# Editing an antibody against a Nostoc transcriptional regulator

An aspartate projects from a helix of the target, a winged helix-turn-helix transcriptional regulator from an unclassified Nostoc, and meets both chains of an antibody Fv.

Target sequence: MKVISNSLIDIYGELAQASSWITAKDLAEATNLSRPTVNRCLNYLIQEGLVVYKDVRPAWLYKLMSKPKNPKLLARLKALR

Starting antibody: VH: EVQLVESGGGLVQPGGSLRLSCAASGFPISTFGMSWVRQAPGKGLEWVSVIYPDGDTEYADSVKGRFTISRHNSKNTLYLQMNSLRAEDTAVYYCARLLFRQSVWGQGTTVTVSS VL: DIVMTQSPSFLSASVGDRVTITCRASQGVDMFLAWYQQKPGKAPKLLIYAISRLQSGVPSRFSGSGSGTEFTLTISSLQPEDFATYYCQQSYPGSPRTFGQGTKLEIK

A model of the two together, with the target as the first chain:
């Protein structure tokens, strides 16, 4: 289990505030993080069952899962730990 | 560079109508939720309304049924249609992009509702 | 709606003072608590997001803390440019955003 990074919290926070699907490019703008950092955070959150994606043109879209599969990680993100 | 510029404020009588505009530059207006926030003279900030990328909207109770938020994506412009205006709607109205880590605000446009 | 209540509403202080402003939420808001500074005639400026995280360009004399329903903004050594009105704001997902009523910080 990895230490929760500031970048991961920023990505979760923007996803939680979005009402709809969002691209990695738009997340990078919202968080002021590099695309590689955004992609790394998204891949981790997908792996942990907190984020879903859909592969549509022109870019992949991302959204928080409505029924998250890792409630311990979700609680840590919400508590900034 | 992201910028928001409001326009359309002015003096209007109670019961009247006014439409505010907010020209966005540096990003497509439909990318993020876009909000109106107002501030009555000498008072605090009051969130008014938001339109989300999917077109869903939310309103403060004080304006429900009277105000309508909308956008025109090809003009990159946000709107607030204000009907049945009351004296208590007198305020500076800000257009804002309110994200988790960032906020971008316009300069505001003044609406005065007075008989 | 989530009601945000600030205290004090007014604060008179001298340059160099340590000041603390508190904000209470009517229900838990998790990490979705921000602080804004507003000077007369200007739009609000985001100082702190996620309870304690300073925005880029914000001096380190500003700090935020708290959890649950109680939050604080602290200025460790007040400077002349810090005289302004301060607002807390919650953005808890699924609820309309709301601001506290504001705290006007005046020079003594």
């Amino acid at each position: 289990m990895k230490v929760i990074s500031n970048s991961l919290i920023d990505i979760y926070g923007e996803l939680a505030q979005a009402s709809s699907w969002i691209t990695a490019k738009d997340l990078a703008e919202a968080t002021n993080l590099s695309r590689p950092t955004v992609n790394r955070c998204l891949n981790y959150l997908i792996q942990e069952g907190l984020v879903v994606y859909k592969d549509v043109r022109p870019a992949w879209l991302y959204k928080l899962m409505s029924k998250p599969k890792n409630p311990k990680l979700l609680a840590r993100l919400k508590a900034l730990r | 560079e992201v910028q928001l510029v409001e326009s359309g404020g002015g003096l209007v009588q109670p019961g009247g109508s006014l439409r505010l505009s907010c020209a966005a530059s540096g990003f497509p207006i439909s990318t993020f939720g876009m909000s109106w926030v107002r501030q009555a003279p000498g008072k605090g900030l009051e969130w008014v309304s938001v339109i989300y990328p999917d077109g869903d909207t939310e309103y403060a109770d004080s304006v429900k049924g009277r105000f309508t938020i909308s956008r025109h994506n090809s003009k990159n412009t946000l709107y607030l249609q204000m009907n049945s205006l009351r004296a208590e709607d007198t305020a500076v109205y800000y257009c804002a992009r309110l994200l988790f880590r960032q906020s971008v605000w316009g300069q505001g446009t003044t609406v005065t509702v007075s008989s | 709606d989530i009601v945000m209540t600030q205290s004090p509403s007014f604060l008179s202080a001298s340059v160099g003072d340590r000041v603390t402003i508190t904000c209470r939420a009517s229900q838990g808001v998790d990490m979705f608590l921000a602080w804004y500074q507003q000077k007369p005639g200007k739009a609000p400026k985001l100082l702190i997001y996620a309870i304690s995280r300073l925005q880029s360009g914000v001096p380190s004399r500003f700090s935020g803390s708290g959890s649950g329903t109680e939050f604080t903004l602290t200025i460790s050594s007040l400077q002349p440019e810090d005289f302004a009105t301060y607002y807390c704001q919650q953005s808890y997902p699924g609820s309309p955003r709301t601001f506290g009523q504001g705290t006007k910080l005046e020079i003594k």

All structures and changes in binding here come from computation, not measurement. Antibody residues are marked heavy or light and numbered sequentially along each chain. Each candidate is built from and compared with the baseline, the best design so far.

## Light Ile51Asp and Arg53Leu

Light Ile51 rests on target Leu80, while light Arg53 contacts target Asn6 and Ile9 and salt-bridges Asp10. Are Ile51Asp and Arg53Leu likely to strengthen binding?

No, they probably weaken it greatly, and no reliable complex emerges. Removing a positive charge and adding a negative one may suit this acidic patch poorly.

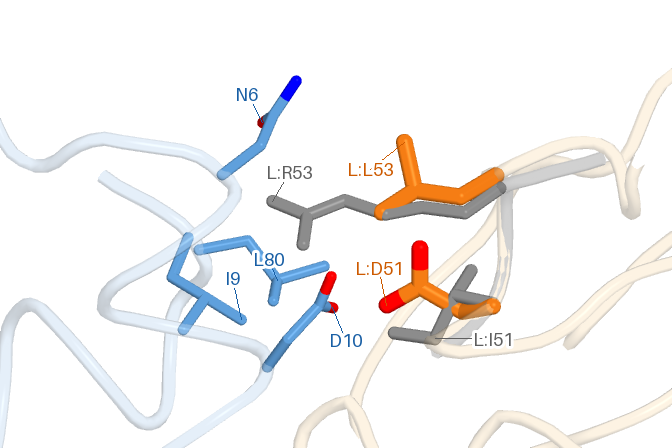
Light Ile51Asp and Arg53Leu, with old side chains gray, new ones orange, and target Asn6, Ile9, Asp10 and Leu80 blue. Here and below, any dashes link polar atoms that lie close in one sampled model; the text counts only contacts that most of the models share.

## Heavy Arg101Ala and Gln102Val

Heavy Arg101 salt-bridges target Asp10, and heavy Gln102 hydrogen-bonds to the backbone of target Glu29 and Ala30. Would Arg101Ala and Gln102Val leave binding unaffected?

No, predicted binding drops steeply, and the antibody's placement becomes uncertain. Neither new side chain can form these polar bonds, a plausible cause.

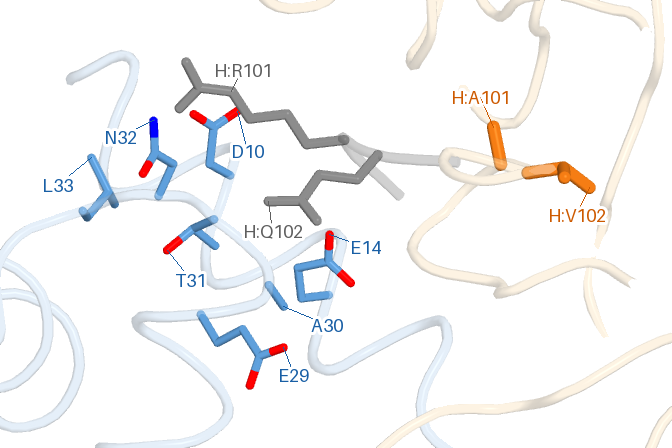
Heavy Arg101Ala and Gln102Val near target Asp10, Glu14, Glu29 and Ala30.

## Heavy Pro53Ala

Heavy Pro53, in CDR-H2, only grazes target Ser20. What is the likely effect of Pro53Ala?

Likely a large loss in binding, with no dependable bound structure. So faint a contact does not explain the result.

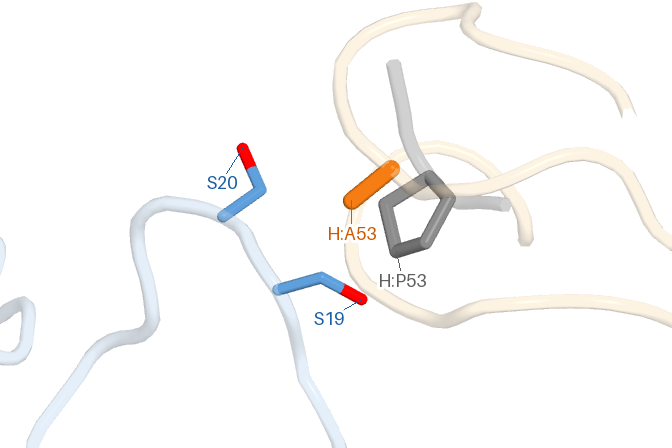
Heavy Pro53Ala beside target Ser19 and Ser20.

## Heavy Phe32Lys

Heavy Phe32 lies against target Asp26, Glu29 and Ala30. Which way does binding move with Phe32Lys?

Sharply downward in the prediction, which settles on no clear arrangement. Despite the nearby acids, this helix face seems to prefer a broad ring to a flexible, charged chain.

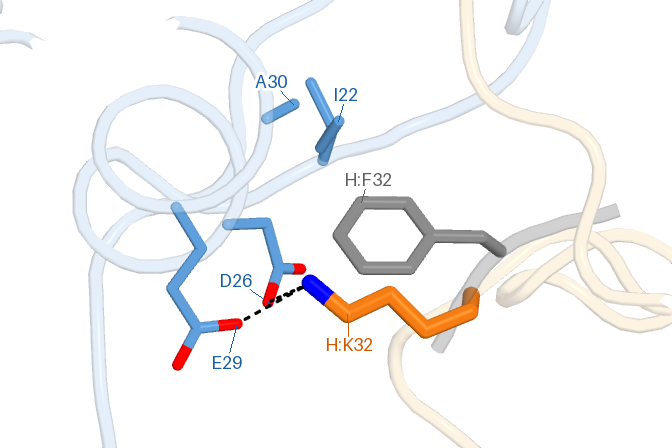
Heavy Phe32Lys with target Ile22, Asp26, Glu29 and Ala30.

## Light Met31Ile

Light Met31, in CDR-L1, touches target Ile9, Tyr12 and Leu80. What does Met31Ile do to affinity?

It raises predicted affinity and joins the baseline. The isoleucine sits against target Tyr12, Lys78 and Arg81. Elsewhere, heavy Phe100 reaches target Ile9, and light Ile51 leaves target Leu80. A branched, less flexible side chain may fit more readily between the tyrosine and the target's C-terminal stretch.

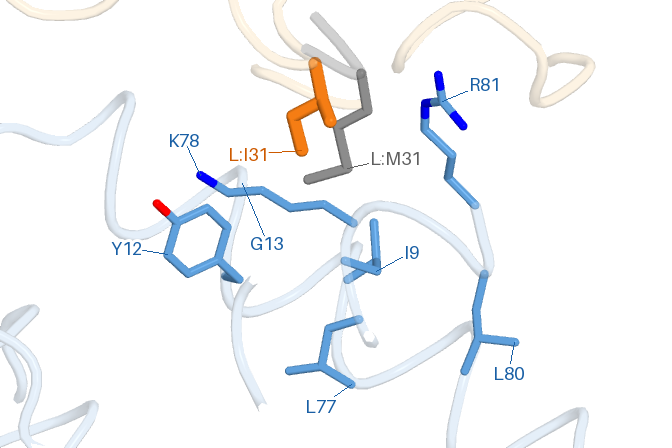
Light Met31Ile among target Ile9, Tyr12, Lys78, Leu80 and Arg81.

## Heavy Phe100Tyr and Arg101Tyr

Heavy Phe100 covers target Ile9, Asp10, Gly13, Glu14 and Gln17, and heavy Arg101 pairs with that aspartate. Are Phe100Tyr and Arg101Tyr likely to strengthen binding?

No, they probably weaken it severely, and the contacts cannot be read reliably. Target Gly13, having no side chain, lets a ring approach closely, so an added hydroxyl may crowd the helix. The missing charge could equally be responsible.

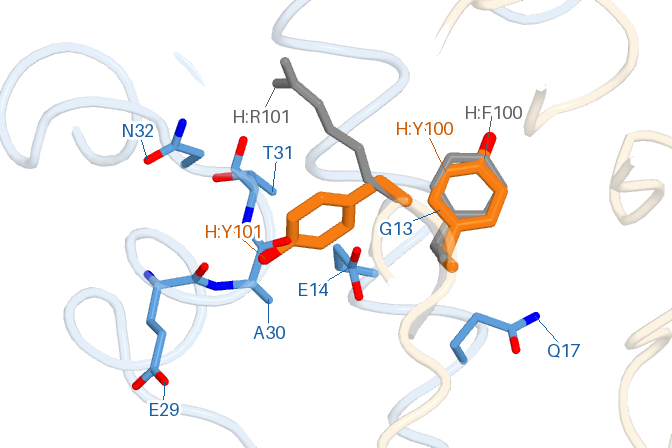
Heavy Phe100Tyr and Arg101Tyr near target Gly13, Glu14, Gln17 and Thr31.

## Light Arg53Tyr

Light Arg53 now hydrogen-bonds to target Asn6 and leans on Ile9 and Arg81. Is it true that Arg53Tyr would leave binding unaffected?

No, binding is expected to fall heavily, and no convincing complex forms. A rigid, neutral ring probably cannot replace arginine's reach and charge.

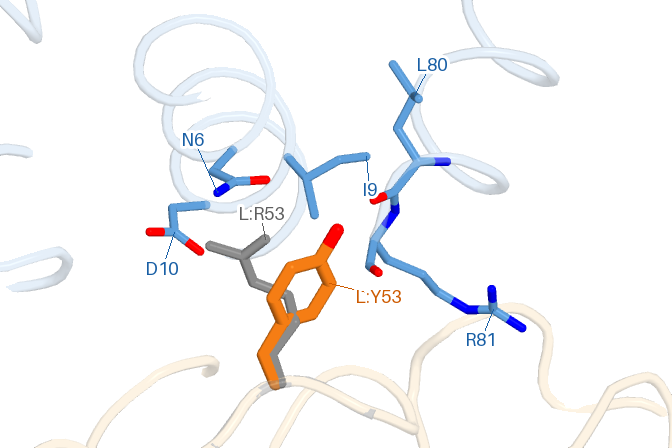
Light Arg53Tyr with target Asn6, Ile9, Asp10 and Arg81.

## Light Ile31Phe

Light Ile31 nestles against target Tyr12, Lys78 and Arg81. What is the likely effect of Ile31Phe?

Likely a loss in binding. The ring keeps target Tyr12 and Lys78 but loses Arg81, and heavy Phe100 slips off target Ile9. Shape appears to matter more here than hydrophobic bulk.

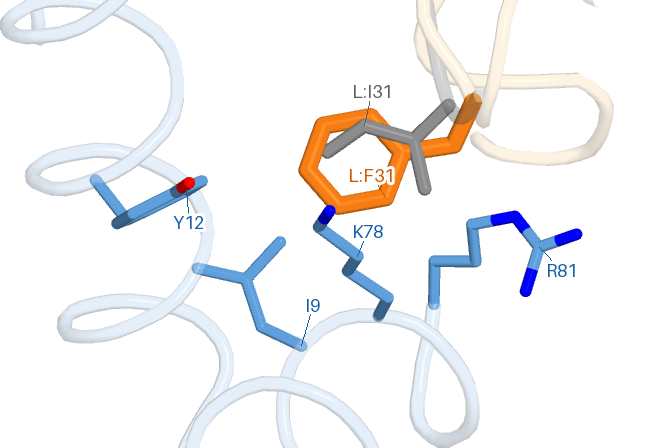
Light Ile31Phe among target Ile9, Tyr12, Lys78 and Arg81.

## Heavy Arg101Ile and Gln102His

Heavy Arg101 bonds to target Asp10 and the Thr31 backbone, and heavy Gln102 to the backbone of target Glu29 and Ala30. In which direction do Arg101Ile and Gln102His shift binding?

Downward: modelled binding deteriorates. The isoleucine still touches target Asp10 and Thr31 and keeps a backbone hydrogen bond to Glu14, but the histidine only skims the surface, and heavy Phe100 loses target Ile9. Packing apparently cannot make up for the lost salt bridge and side-chain hydrogen bonds.

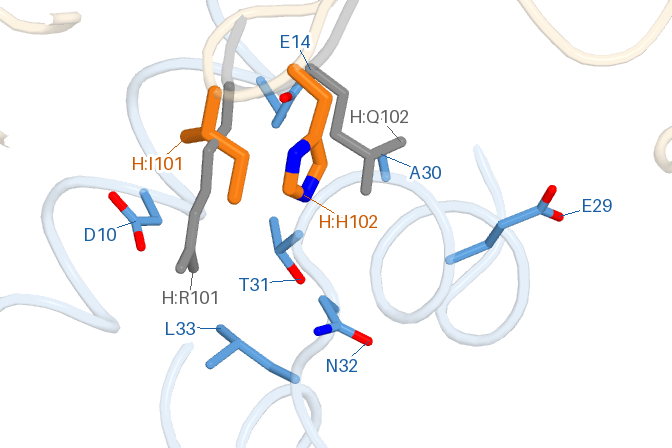
Heavy Arg101Ile and Gln102His near target Asp10, Glu14, Ala30 and Thr31.

## Heavy Phe100Tyr and light Tyr49Arg

Heavy Phe100 lies over target Gly13, and light Tyr49, a framework residue, hydrogen-bonds to target Asp10. What do Phe100Tyr and Tyr49Arg do to affinity?

They lower predicted affinity greatly, leaving the binding mode unresolved. Both candidates containing heavy Phe100Tyr fare badly, which casts suspicion on the hydroxyl, though neither isolates it.

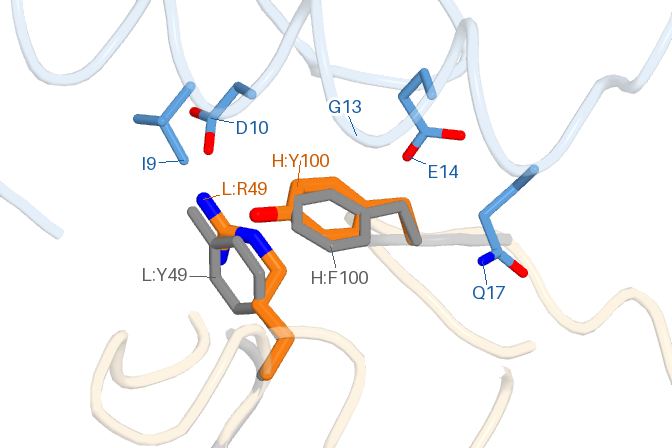
Heavy Phe100Tyr and light Tyr49Arg with target Asp10, Gly13, Glu14 and Gln17.

## Heavy Glu58Leu and Arg101Lys

Heavy Glu58 has no lasting contact with the target, while heavy Arg101 engages target Asp10, Glu14 and Thr31. Are Glu58Leu and Arg101Lys likely to strengthen binding?

Yes, likely, and both enter the baseline. Lysine preserves the salt bridge and hydrogen bonds and also presses against target Asp10, although heavy Phe100 loses target Ile9. The slimmer cation may fit better. The leucine makes no consistent contact, but an indirect contribution cannot be excluded.

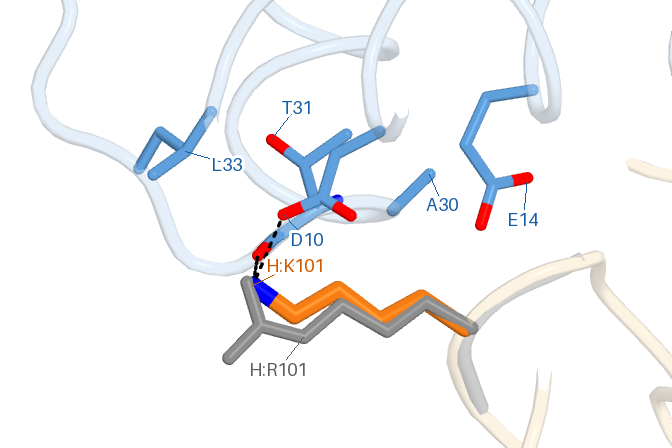
Heavy Arg101Lys among target Asp10, Glu14 and Thr31.

## Heavy Gln102Ile and light Tyr49Met

Heavy Gln102 hydrogen-bonds to the backbone of target Glu29 and Ala30, and light Tyr49 to target Asp10. Would Gln102Ile and Tyr49Met leave binding unaffected?

No, computed binding drops sharply, with no trustworthy placement. Hydrophobic replacements may leave polar target groups without partners, though each edit's share is unknown.

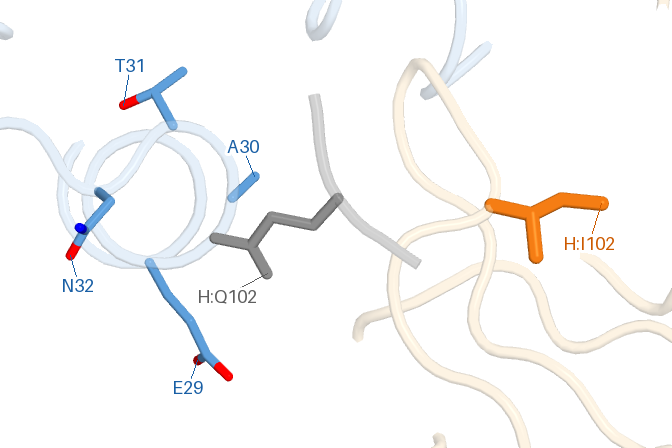
Heavy Gln102Ile beside target Glu29, Ala30, Thr31 and Asn32.

## Heavy Gln102Thr

Besides making its hydrogen bonds, heavy Gln102 rests on target Ala30. What is the likely effect of Gln102Thr alone?

Likely no real change in binding, so the baseline keeps glutamine. Threonine merely brushes target Glu14, Ala30 and Asn32, while heavy Phe100 regains target Ile9. The glutamine's bonds seem dispensable, suggesting that earlier losses involving this position may owe more to the accompanying edits.

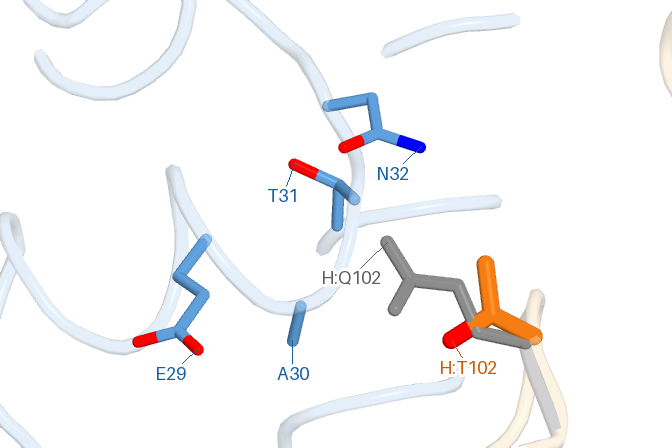
Heavy Gln102Thr beside target Glu29, Ala30, Thr31 and Asn32.

## Heavy Pro53Ala on the current baseline

Heavy Pro53 now has no regular contact with the target. Which way does Pro53Ala move binding here?

Neither way: predicted binding is about the same, and proline stays. The alanine just grazes target Ser20. The contacts do not explain why the same edit fares so differently on the starting antibody.

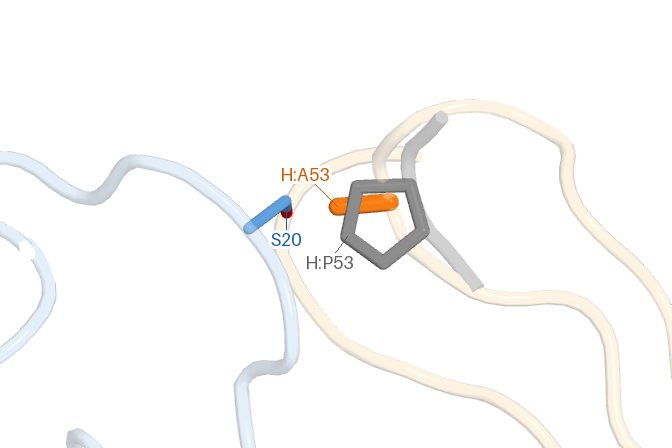
Heavy Pro53Ala beside target Ser20.

## Light Arg53Asn and Arg97Ser

Light Arg53 touches target Asn6 and Arg81 and salt-bridges Asp10, while light Arg97 hydrogen-bonds to target Gln17. What do Arg53Asn and Arg97Ser do to affinity?

They lower expected affinity substantially, and the complex is poorly defined. Both replacements are polar, but they are uncharged and probably too short to reach the same partners.

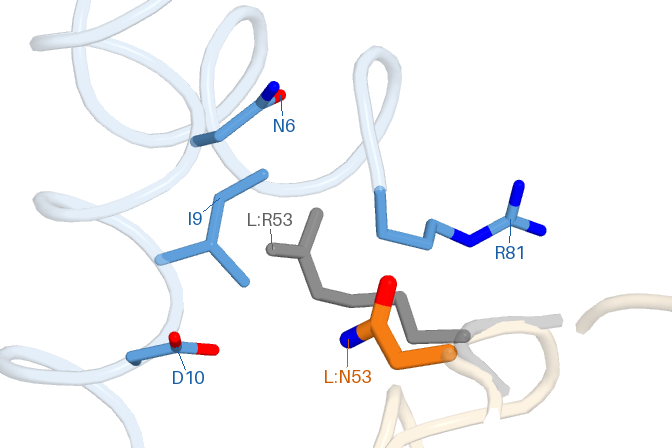
Light Arg53Asn with target Asn6, Ile9, Asp10 and Arg81.

## Light Ile31Ser and Ser91Gly

Light Ile31 meets target Tyr12 and Lys78, and the backbone of light Ser91 hydrogen-bonds to target Gln17. Are Ile31Ser and Ser91Gly likely to strengthen binding?

No, they probably weaken it greatly, giving no reliable structure. Serine offers little hydrophobic surface, and glycine, though capable of the same backbone bond, may loosen CDR-L3.

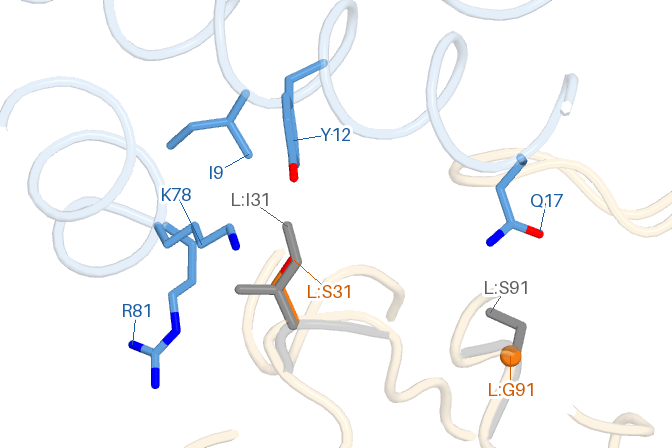
Light Ile31Ser and Ser91Gly near target Tyr12, Gln17 and Lys78.

## Heavy Arg97Ile and light Ser52Ala

Heavy Arg97 salt-bridges target Glu29, and light Ser52 hydrogen-bonds to the backbone of target Arg81. Is it true that Arg97Ile and Ser52Ala would leave binding unaffected?

No, predicted binding falls steeply, and the antibody's position is in doubt. Each edit removes a polar group from a different part of the interface, and either could matter.

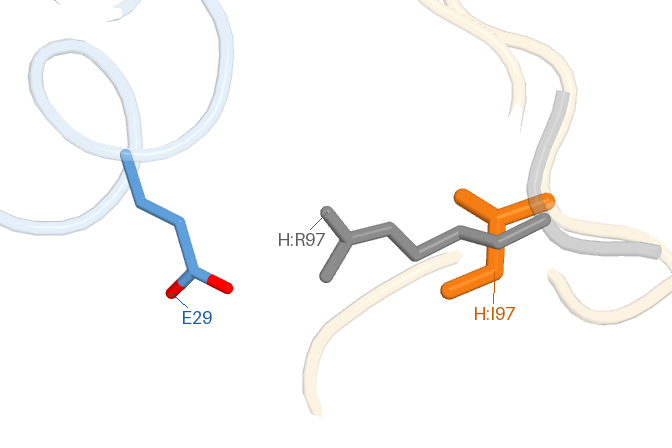
Heavy Arg97Ile beside target Glu29.

## Light Asp30Gly and Gln55Ala

Light Asp30 forms a salt bridge with target Lys78, while light Gln55 has no persistent target contact. What is the likely effect of Asp30Gly and Gln55Ala?

Likely a large loss in binding, with no clear bound arrangement. Losing the charge pair and loosening CDR-L1 is a plausible cause, though light Gln55 might support the antibody's own structure.

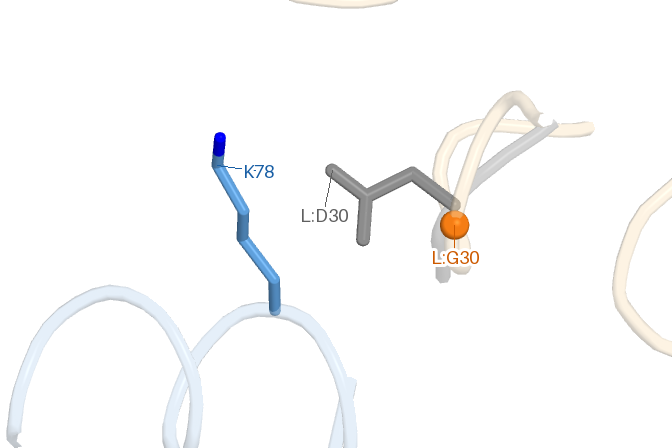
Light Asp30Gly beside target Lys78.

## The final design and what the target wants

The best design carries light Met31Ile, heavy Glu58Leu and heavy Arg101Lys, and is predicted to bind far better than the start.

Final sequence: VH: EVQLVESGGGLVQPGGSLRLSCAASGFPISTFGMSWVRQAPGKGLEWVSVIYPDGDTLYADSVKGRFTISRHNSKNTLYLQMNSLRAEDTAVYYCARLLFKQSVWGQGTTVTVSS VL: DIVMTQSPSFLSASVGDRVTITCRASQGVDIFLAWYQQKPGKAPKLLIYAISRLQSGVPSRFSGSGSGTEFTLTISSLQPEDFATYYCQQSYPGSPRTFGQGTKLEIK

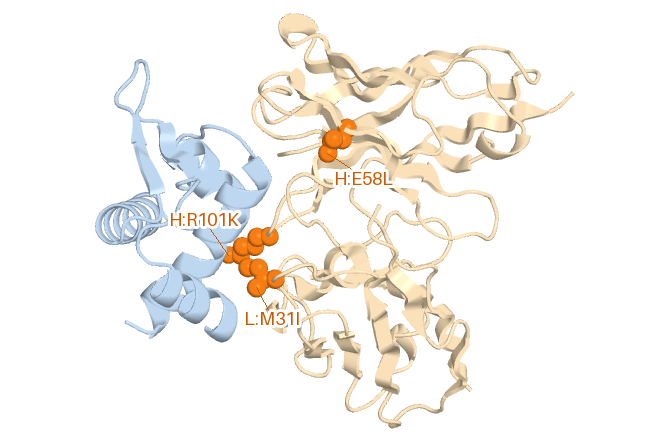
The final complex, with the target pale blue, the antibody pale orange and the edited side chains as orange spheres.

The predictions favor surrounding target Asp10 with positive charge and hydrogen-bond donors: lysine at heavy 101, arginine at light 53 and tyrosine at light 49. They favor phenylalanine against the helix faces at heavy 32 and, less certainly, heavy 100, and a compact, branched isoleucine at light 31 beside target Tyr12. Paired edits also suggest keeping the salt bridges from heavy Arg97 to target Glu29 and light Asp30 to target Lys78, along with light Ser91 and Arg97 at target Gln17.

Heavy 102 tolerates threonine, and the evidence at heavy 53 is mixed. The predictions weigh against neutralizing the charged contacts, putting a bulky ring at light 31, or trading the ring at heavy 32 for a positive charge merely because acids lie nearby.